# Tuning a nanobody against a histidine kinase

The target is a histidine kinase from Alphaproteobacteria, possibly just one domain of it.

Target sequence: MIDWARIAELQQDIGAEDFAELTALFLEEVEGVLDTLSDTARPEALAEQFHFLKGSALNIGFRRLAELCALAEHVAISGQPCGAPIARLRKAYAESKALFLSSEGRRALAG

Starting nanobody, numbered sequentially along the chain: QVQLQESGGGLVQAGDSLRLSCTTSGSTRLILSHGWFRQAPGEEREFGASITSDGKTDYADSVKGRFTISRDNAKNTVYLQMNSLKAEDTAVYYCAAAFVGGLRSSDEYPYWGQGTQVTVSS

Folding the sequences together gives this model.
Amino acid sequence: MIDWARIAELQQDIGAEDFAELTALFLEEVEGVLDTLSDTARPEALAEQFHFLKGSALNIGFRRLAELCALAEHVAISGQPCGAPIARLRKAYAESKALFLSSEGRRALAG
Amino acid sequence: QVQLQESGGGLVQAGDSLRLSCTTSGSTRLILSHGWFRQAPGEEREFGASITSDGKTDYADSVKGRFTISRDNAKNTVYLQMNSLKAEDTAVYYCAAAFVGGLRSSDEYPYWGQGTQVTVSS
Repeated sequence: MIDWARIAELQQDIGAEDFAELTALFLEEVEGVLDTLSDTARPEALAEQFHFLKGSALNIGFRRLAELCALAEHVAISGQPCGAPIARLRKAYAESKALFLSSEGRRALAG
Repeated sequence: QVQLQESGGGLVQAGDSLRLSCTTSGSTRLILSHGWFRQAPGEEREFGASITSDGKTDYADSVKGRFTISRDNAKNTVYLQMNSLKAEDTAVYYCAAAFVGGLRSSDEYPYWGQGTQVTVSS
């Protein structure tokens, strides 16, 4: 679900204050894109959105989201329907966000 | 909220030099790396060079020794100095940015510019 080692490395590299700002930016940017996803959009536009989501997820350590975005990008490039991929990645994001914000998740980052 | 704009592309002769610029605007403080990628017609985007906010650089073998990536933090600008240009360097050059450093894969860059055309004629 989440790559806690990647998240801890990022927090160590930029510091706690910058990490908090980065995570707020990540959540805002990703949710903005997720809210606009439509299975009726052009395949090229969907592929670009999935690519953005994949890159953002890889950067922060949302491993499951990144995996699903990579699969969705492939589906879009292949011209196949993206409704199920979109539903899966929205669910994975919600689960990852909840875990990331939980007290258990925050304790995993304590160091 | 991060926007990248490339400039400096154009038509040049083989052997010439050209400098590309990438200006980053918006929420720029948290960007840890920039990369330059290029895409020839009918090909996938290819890694060229990357630079971290603390100045660490990385280059693809195909451009090492000829291209130099640099940054001006005061201007939020990253440069790609391209020397000894060859016809095979003809491509659209894209600037990319990420929150983590040292990335070679286009998959790991969430932010991209629109690209600038570089054409090298013999």

Every structure and binding outcome here is a computer prediction, not a measurement.

## CDR1 and CDR3 against the target's helices

Is the F99Y variant worth synthesizing for tighter binding? Likely yes: it is predicted to bind better than the starting design. In CDR3, Y99 rests against the target's L22, L25 and N59 and keeps a backbone hydrogen bond to N59, just as phenylalanine does. The neighboring V100 loses its own bond to N59, so the contacts don't explain the gain. This variant becomes the template, the best design so far, on which the next step builds.

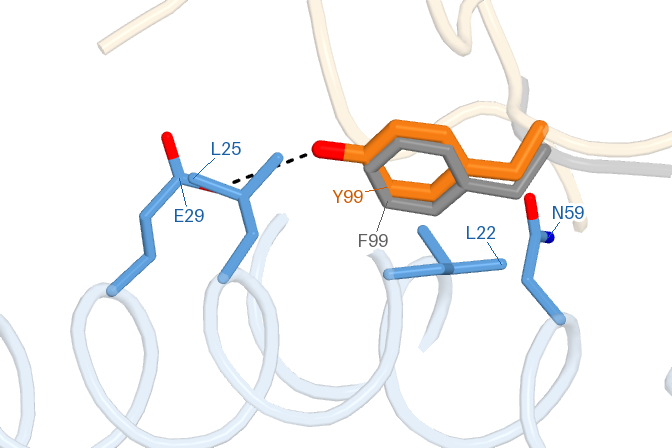
F99Y near target residues L22, L25, E29 and N59, with the old side chain in gray, the new one in orange and the target's residues in blue. Each close-up shows one of several predicted models, with close polar atoms joined by dashes; a bond that most other predictions lack is treated as absent in the text.

Would L30I strengthen the nanobody's grip? No, the modelled grip weakens. This CDR1 residue keeps the target's E21 and L22 but trades D18 for L25, while Y99 loses its hold on L25. Isoleucine branches closer to the backbone than leucine and may crowd the tyrosine. L32 gains contact with the target's I14 and V100 regains its bond to N59, but the template keeps leucine.

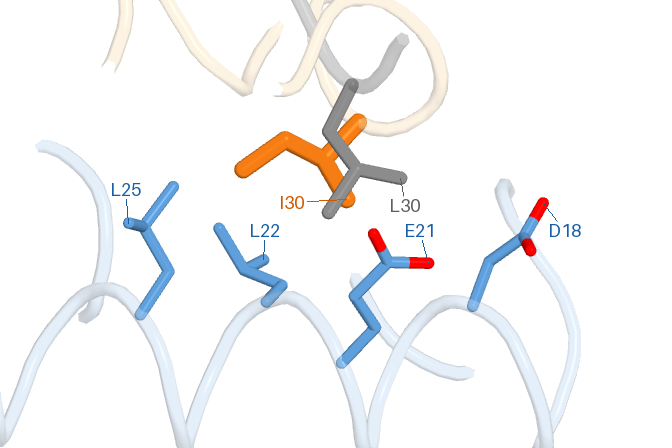
L30I with target residues D18, E21, L22 and L25.

Do R29P, E108R and P110A together do anything to binding? Yes, they weaken it drastically in the prediction. In the template, CDR1's R29 forms salt bridges with the target's D18 and E21. In CDR3, the backbone of E108 bonds to the target's N59, and P110 lies against F52, G55 and S56. The variant can't be placed reliably on the target, so no single mutation can be blamed.

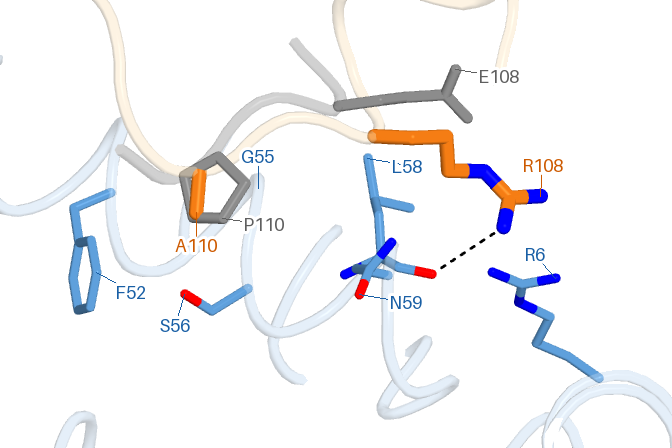
P110A and E108R with target residues including F52, G55, S56 and N59.

Is a variant with S27T, L30I and Y99M worth making? Probably, since it is expected to bind more tightly. In CDR1, T27 settles against the target's L25, which serine only grazes, and hydrogen bonds to E29. I30 leaves D18, E21 and L22 for the target's F26. Flexible, nonpolar M99 gives up L25 and reaches L10 and F26, keeping L22 and N59.

Elsewhere, the backbone of the nanobody's V2 bonds to the target's E29, and R29 exchanges its D18 salt bridge for contact with L22. Better burial of the target's hydrophobic surface may explain the gain, though the credit belongs to the group. L30I hurts alone beside Y99, so its neighbors seem to matter. All three mutations enter the template.

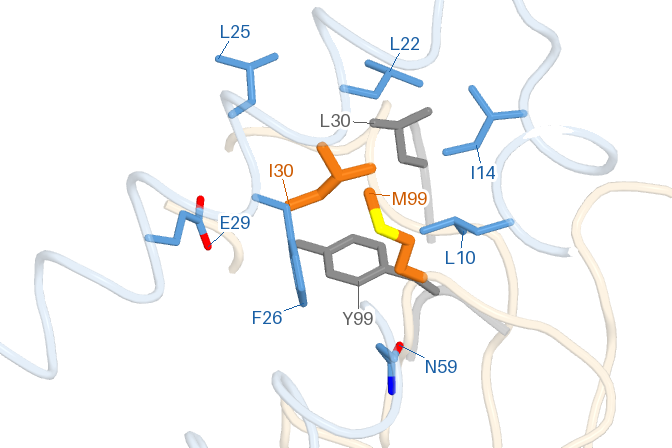
Y99M and L30I with target residues including L10, L22, L25, F26 and N59.

## Along the CDR3 loop

Would S106Q tighten the hold on the target? No, predicted binding stays roughly where it is. Serine and glutamine both only brush the target's H51, so the longer side chain finds no new partner. The nanobody's Y111 loses a hydrogen bond to the target's E29 at no evident cost. The template keeps serine.

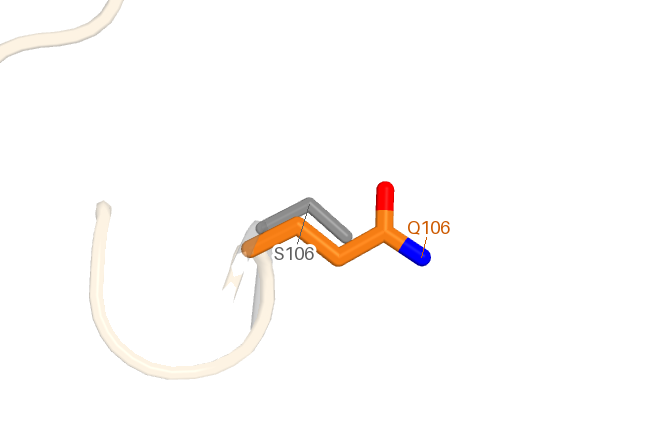
S106Q, with no target residue close enough to be drawn.

Does P110L affect binding at all? Yes, the model has it falling sharply. Leucine keeps proline's contacts with the target's F52, G55, S56 and N59 and adds F26. V100 also reaches the target's R6, while V2 loses its bond to E29. Touching more of the target doesn't help here. Proline's compact ring probably fits the shallow surface at G55 and holds the loop in shape.

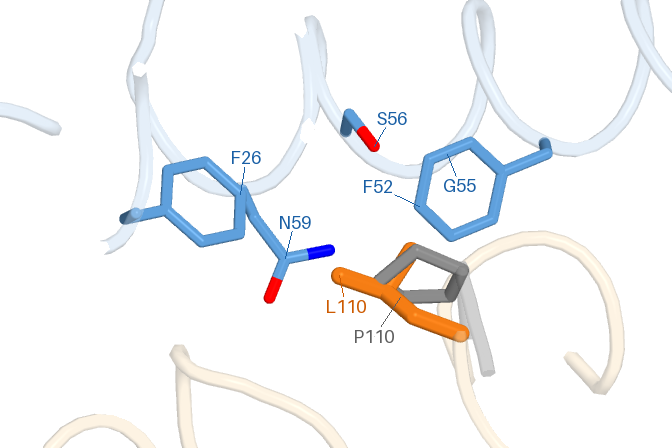
P110L with target residues F26, F52, G55, S56 and N59.

Is M99D a variant to synthesize? No, it is predicted to bind far worse. Methionine lies among the target's L10, L22 and F26, beside N59, and with aspartate the model finds no convincing arrangement of the complex. The likely reason is that a short, charged side chain gives up water on burial and gets little back from hydrophobic neighbors.

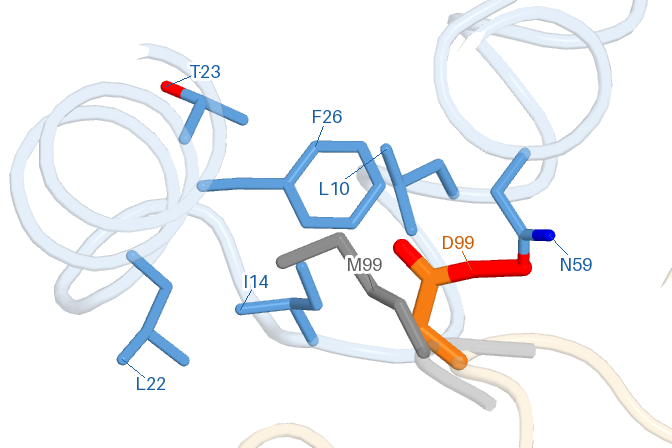
M99D with target residues including L10, L22, F26 and N59.

Would V100L, S106K and P110V make for a firmer grip? No, the computed grip is much weaker. L100 keeps the backbone bond to the target's N59, but its side chain turns to R6 and L10. K106 has no lasting contact, and V110 holds the target's F52 and G55 while losing S56 and N59. V2 and T27 both lose their bonds to the target's E29. Replacing the proline is a plausible culprit, though this step can't isolate it.

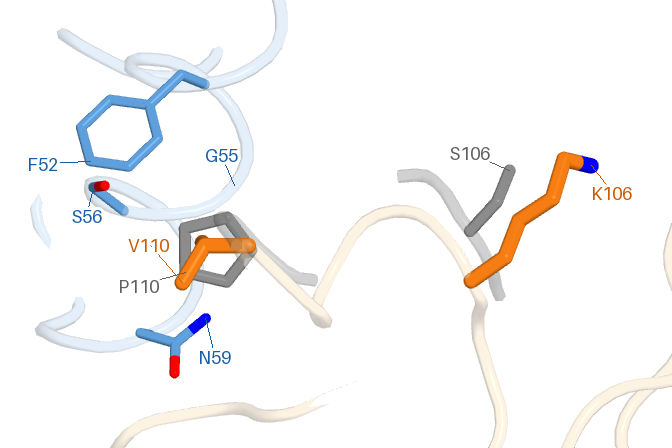
P110V and S106K with target residues F52, G55, S56 and N59.

Does A98L make any difference? Yes, it causes a large drop in predicted binding. Alanine just skims the target's N59, whereas leucine presses against it, and V100 gains the target's L10. Across the interface, though, Q1 and T27 lose their hydrogen bonds to the target's E29, and T27 slips off L25. The added bulk may lever the nanobody out of position.

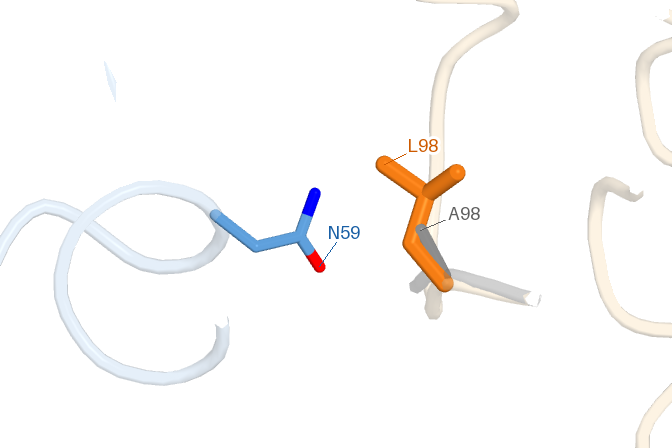
A98L beside target residue N59.

## CDR1 and the far end of CDR3

Is I30Q worth making for tighter binding? No, the model expects it to bind worse. Glutamine keeps isoleucine's contact with the target's F26 and adds L25, but T27 loses its bond to E29. A polar amide is probably a poor match for those nonpolar neighbors, so I30 stays.

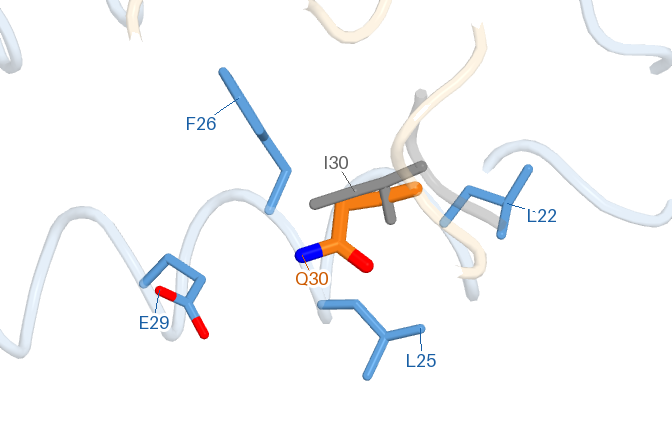
I30Q with target residues L22, L25, F26 and E29.

Would Y111K strengthen the interaction? No, it greatly weakens it in the model. At the end of CDR3, tyrosine leans on the target's F52 and hydrogen bonds to E29. Lysine keeps only the F52 contact and forms no salt bridge with the glutamate. Since the same hydrogen bond disappears harmlessly with S106Q, losing the aromatic ring may be the bigger cost.

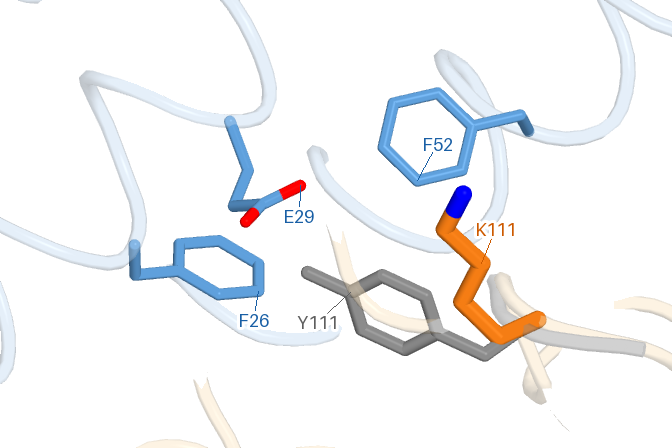
Y111K with target residues F26, E29 and F52.

Does S106N do anything to binding? Not really, it is predicted to be neutral. Like serine, asparagine makes only glancing contact with the target's H51. This position seems too peripheral for an amide to matter, and the template is unchanged.

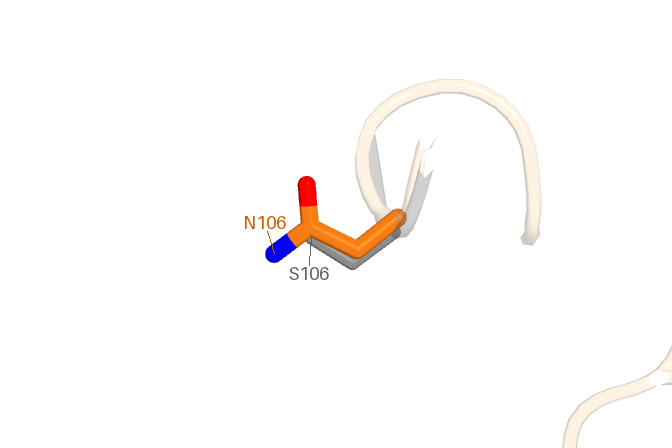
S106N, with no target residue near enough to show.

Is the R29N variant worth synthesizing? No, its predicted binding is weaker. Asparagine still touches the target's L22 but cannot replace arginine's salt bridge with E21, and T27 loses its bond to the target's E29. This acidic edge of the site appears to suit a long, positively charged side chain.

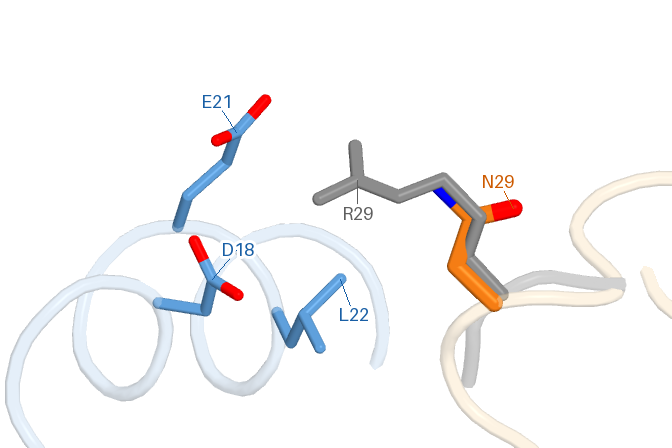
R29N with target residues D18, E21 and L22.

Would L32G, S106P and P110A improve the grip? No, it is computed to be far weaker. In CDR1, L32 lightly touches the target's D13 and I14, and glycine loses even that. P106 still grazes the target's H51. A110 keeps F52 but lets go of G55, S56 and N59, while I30 picks up the target's L22. The clearest loss is at position 110, although glycine and proline could also reshape their loops.

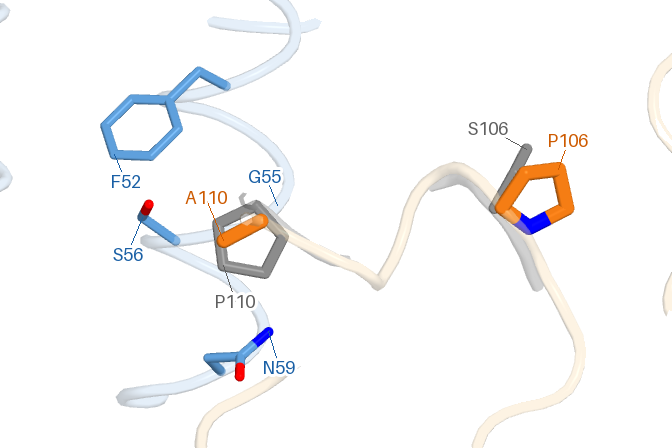
P110A and S106P with target residues F52, G55, S56 and N59.

Does S106L change binding at all? Not noticeably, according to the prediction. The faint contact with the target's H51 becomes a backbone hydrogen bond, but the leucine side chain finds nothing to nestle against. Polar and nonpolar replacements alike seem to offer little here, and serine stays.

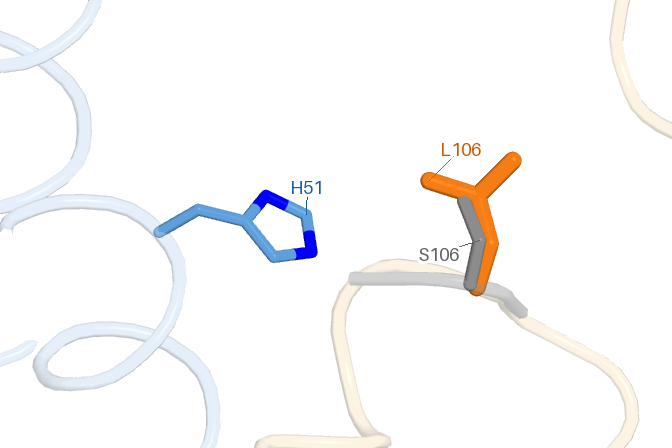
S106L beside target residue H51.

Is I30F a good candidate to synthesize? No, it is expected to bind much worse. Phenylalanine leaves the target's F26 and spreads over D18, E21, L22 and L25. T27 loses L25, and both it and V2 lose their bonds to the target's E29. The ring is probably too large for isoleucine's place and displaces CDR1.

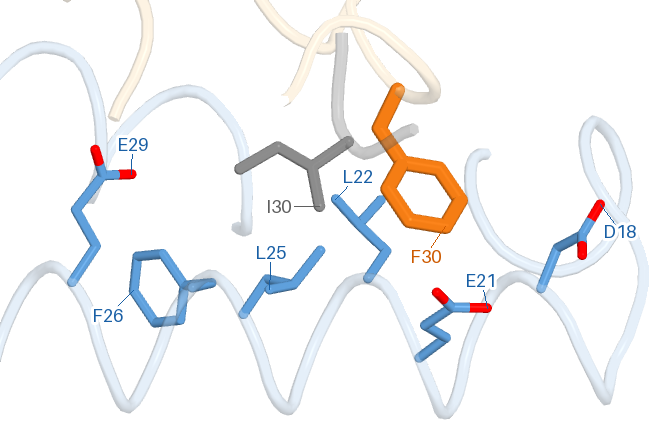
I30F with target residues including D18, E21, L22, L25 and F26.

## CDR3 near the target's R6 and N59

Would V100A strengthen the nanobody's hold? Yes, predicted binding improves. Valine sits against the target's N59 and bonds to it through the backbone, while alanine only brushes N59 and R6. The gains appear elsewhere: M99 adds a backbone hydrogen bond to the target's R6, and I30 reaches L22. A smaller side chain may let its neighbors settle more favorably. V100A joins the template.

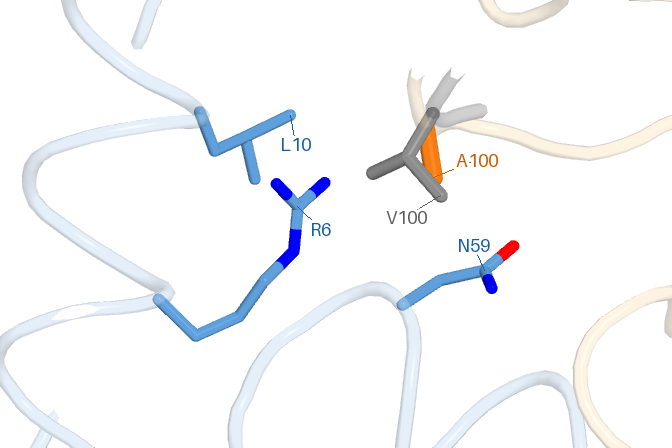
V100A with target residues R6, L10 and N59.

Do A98S, M99Y and P110T together affect binding? Yes, the prediction is far poorer. In the template, A98 skims the target's N59, M99 engages R6, L10, F26 and N59, and P110 covers F52, G55, S56 and N59. The variant yields no dependable complex in which to trace the loss. Tyrosine at 99 helps in the first step, but that gain comes with different neighbors.

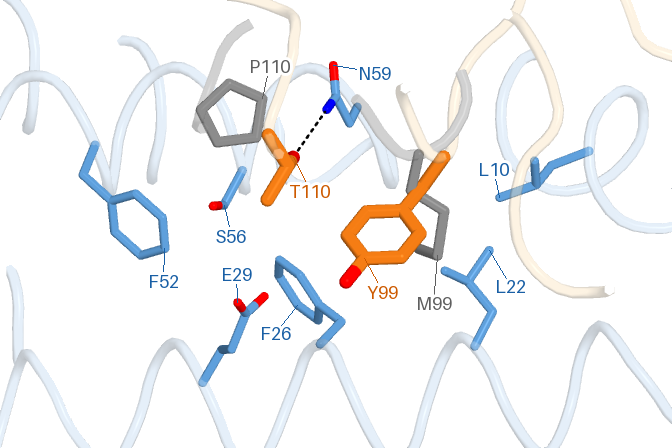
M99Y and P110T with target residues including L10, F26, F52, S56 and N59.

Is a variant with T27S, M99L and L103M worth making? No, it is modelled to bind worse. S27 loses the target's L25 and the hydrogen bond to E29. L99 keeps L10, F26 and the backbone bond to N59 and adds I14, but drops the bond to R6. In CDR3, M103 grazes the target's R6 and N59, where leucine has no stable contact.

Elsewhere, A100 bonds to the target's N59 and E108 meets L58, but V2 loses E29, I30 loses L22 and P110 loses N59. The cost can't be assigned to any one mutation, and none is kept.

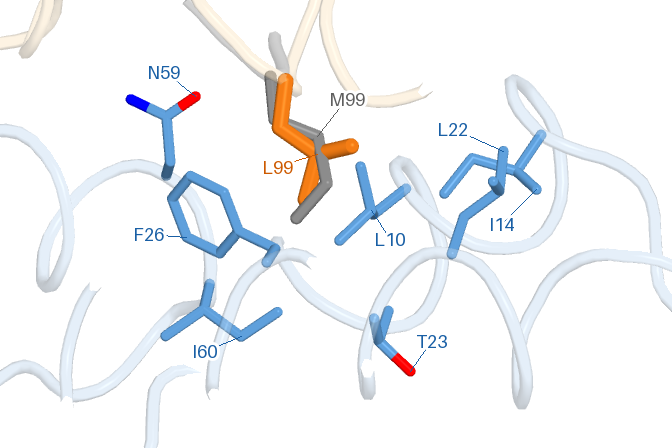
M99L with target residues including L10, I14, F26 and N59.

## The whole interface

The best design is the template carrying S27T, L30I, F99M and V100A. It is predicted to bind far better than the starting nanobody, and its interface is modelled with confidence.

Final sequence: QVQLQESGGGLVQAGDSLRLSCTTSGTTRIILSHGWFRQAPGEEREFGASITSDGKTDYADSVKGRFTISRDNAKNTVYLQMNSLKAEDTAVYYCAAAMAGGLRSSDEYPYWGQGTQVTVSS

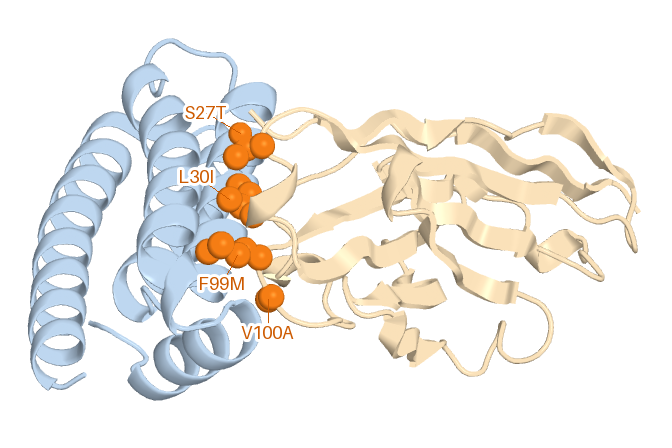
The final complex, with the target in pale blue, the nanobody in pale orange and the side chains that differ from the start as orange spheres.

The predictions favor well-fitting nonpolar side chains over the target's L10, L22, L25 and F26. The nanobody supplies them with M99, I30 and the methyl group of T27, which arrive as a set. Nearby, P110 and the aromatic Y111 cover the target's F52, with the proline also lying over G55 and S56. Every variant that replaces P110 fares much worse in the model.

Polar contacts surround this core. The nanobody's R29 pairs with the target's E21, and D107, never varied here, pairs with K54. The backbones of M99 and E108 bond to the target's N59. Q1, V2, T27 and Y111 all hydrogen bond to the target's E29, and many of the weaker variants lose part of that network.

Elsewhere, the predictions favor small side chains at nanobody positions 98 and 100 and show little preference at 106. They argue against a negative charge at 99, a polar or bulky aromatic residue at 30, lysine at 111 and removing the positive charge at 29. Above all, they favor fit over reach: extra contact at one position can come at the expense of the rest of the interface.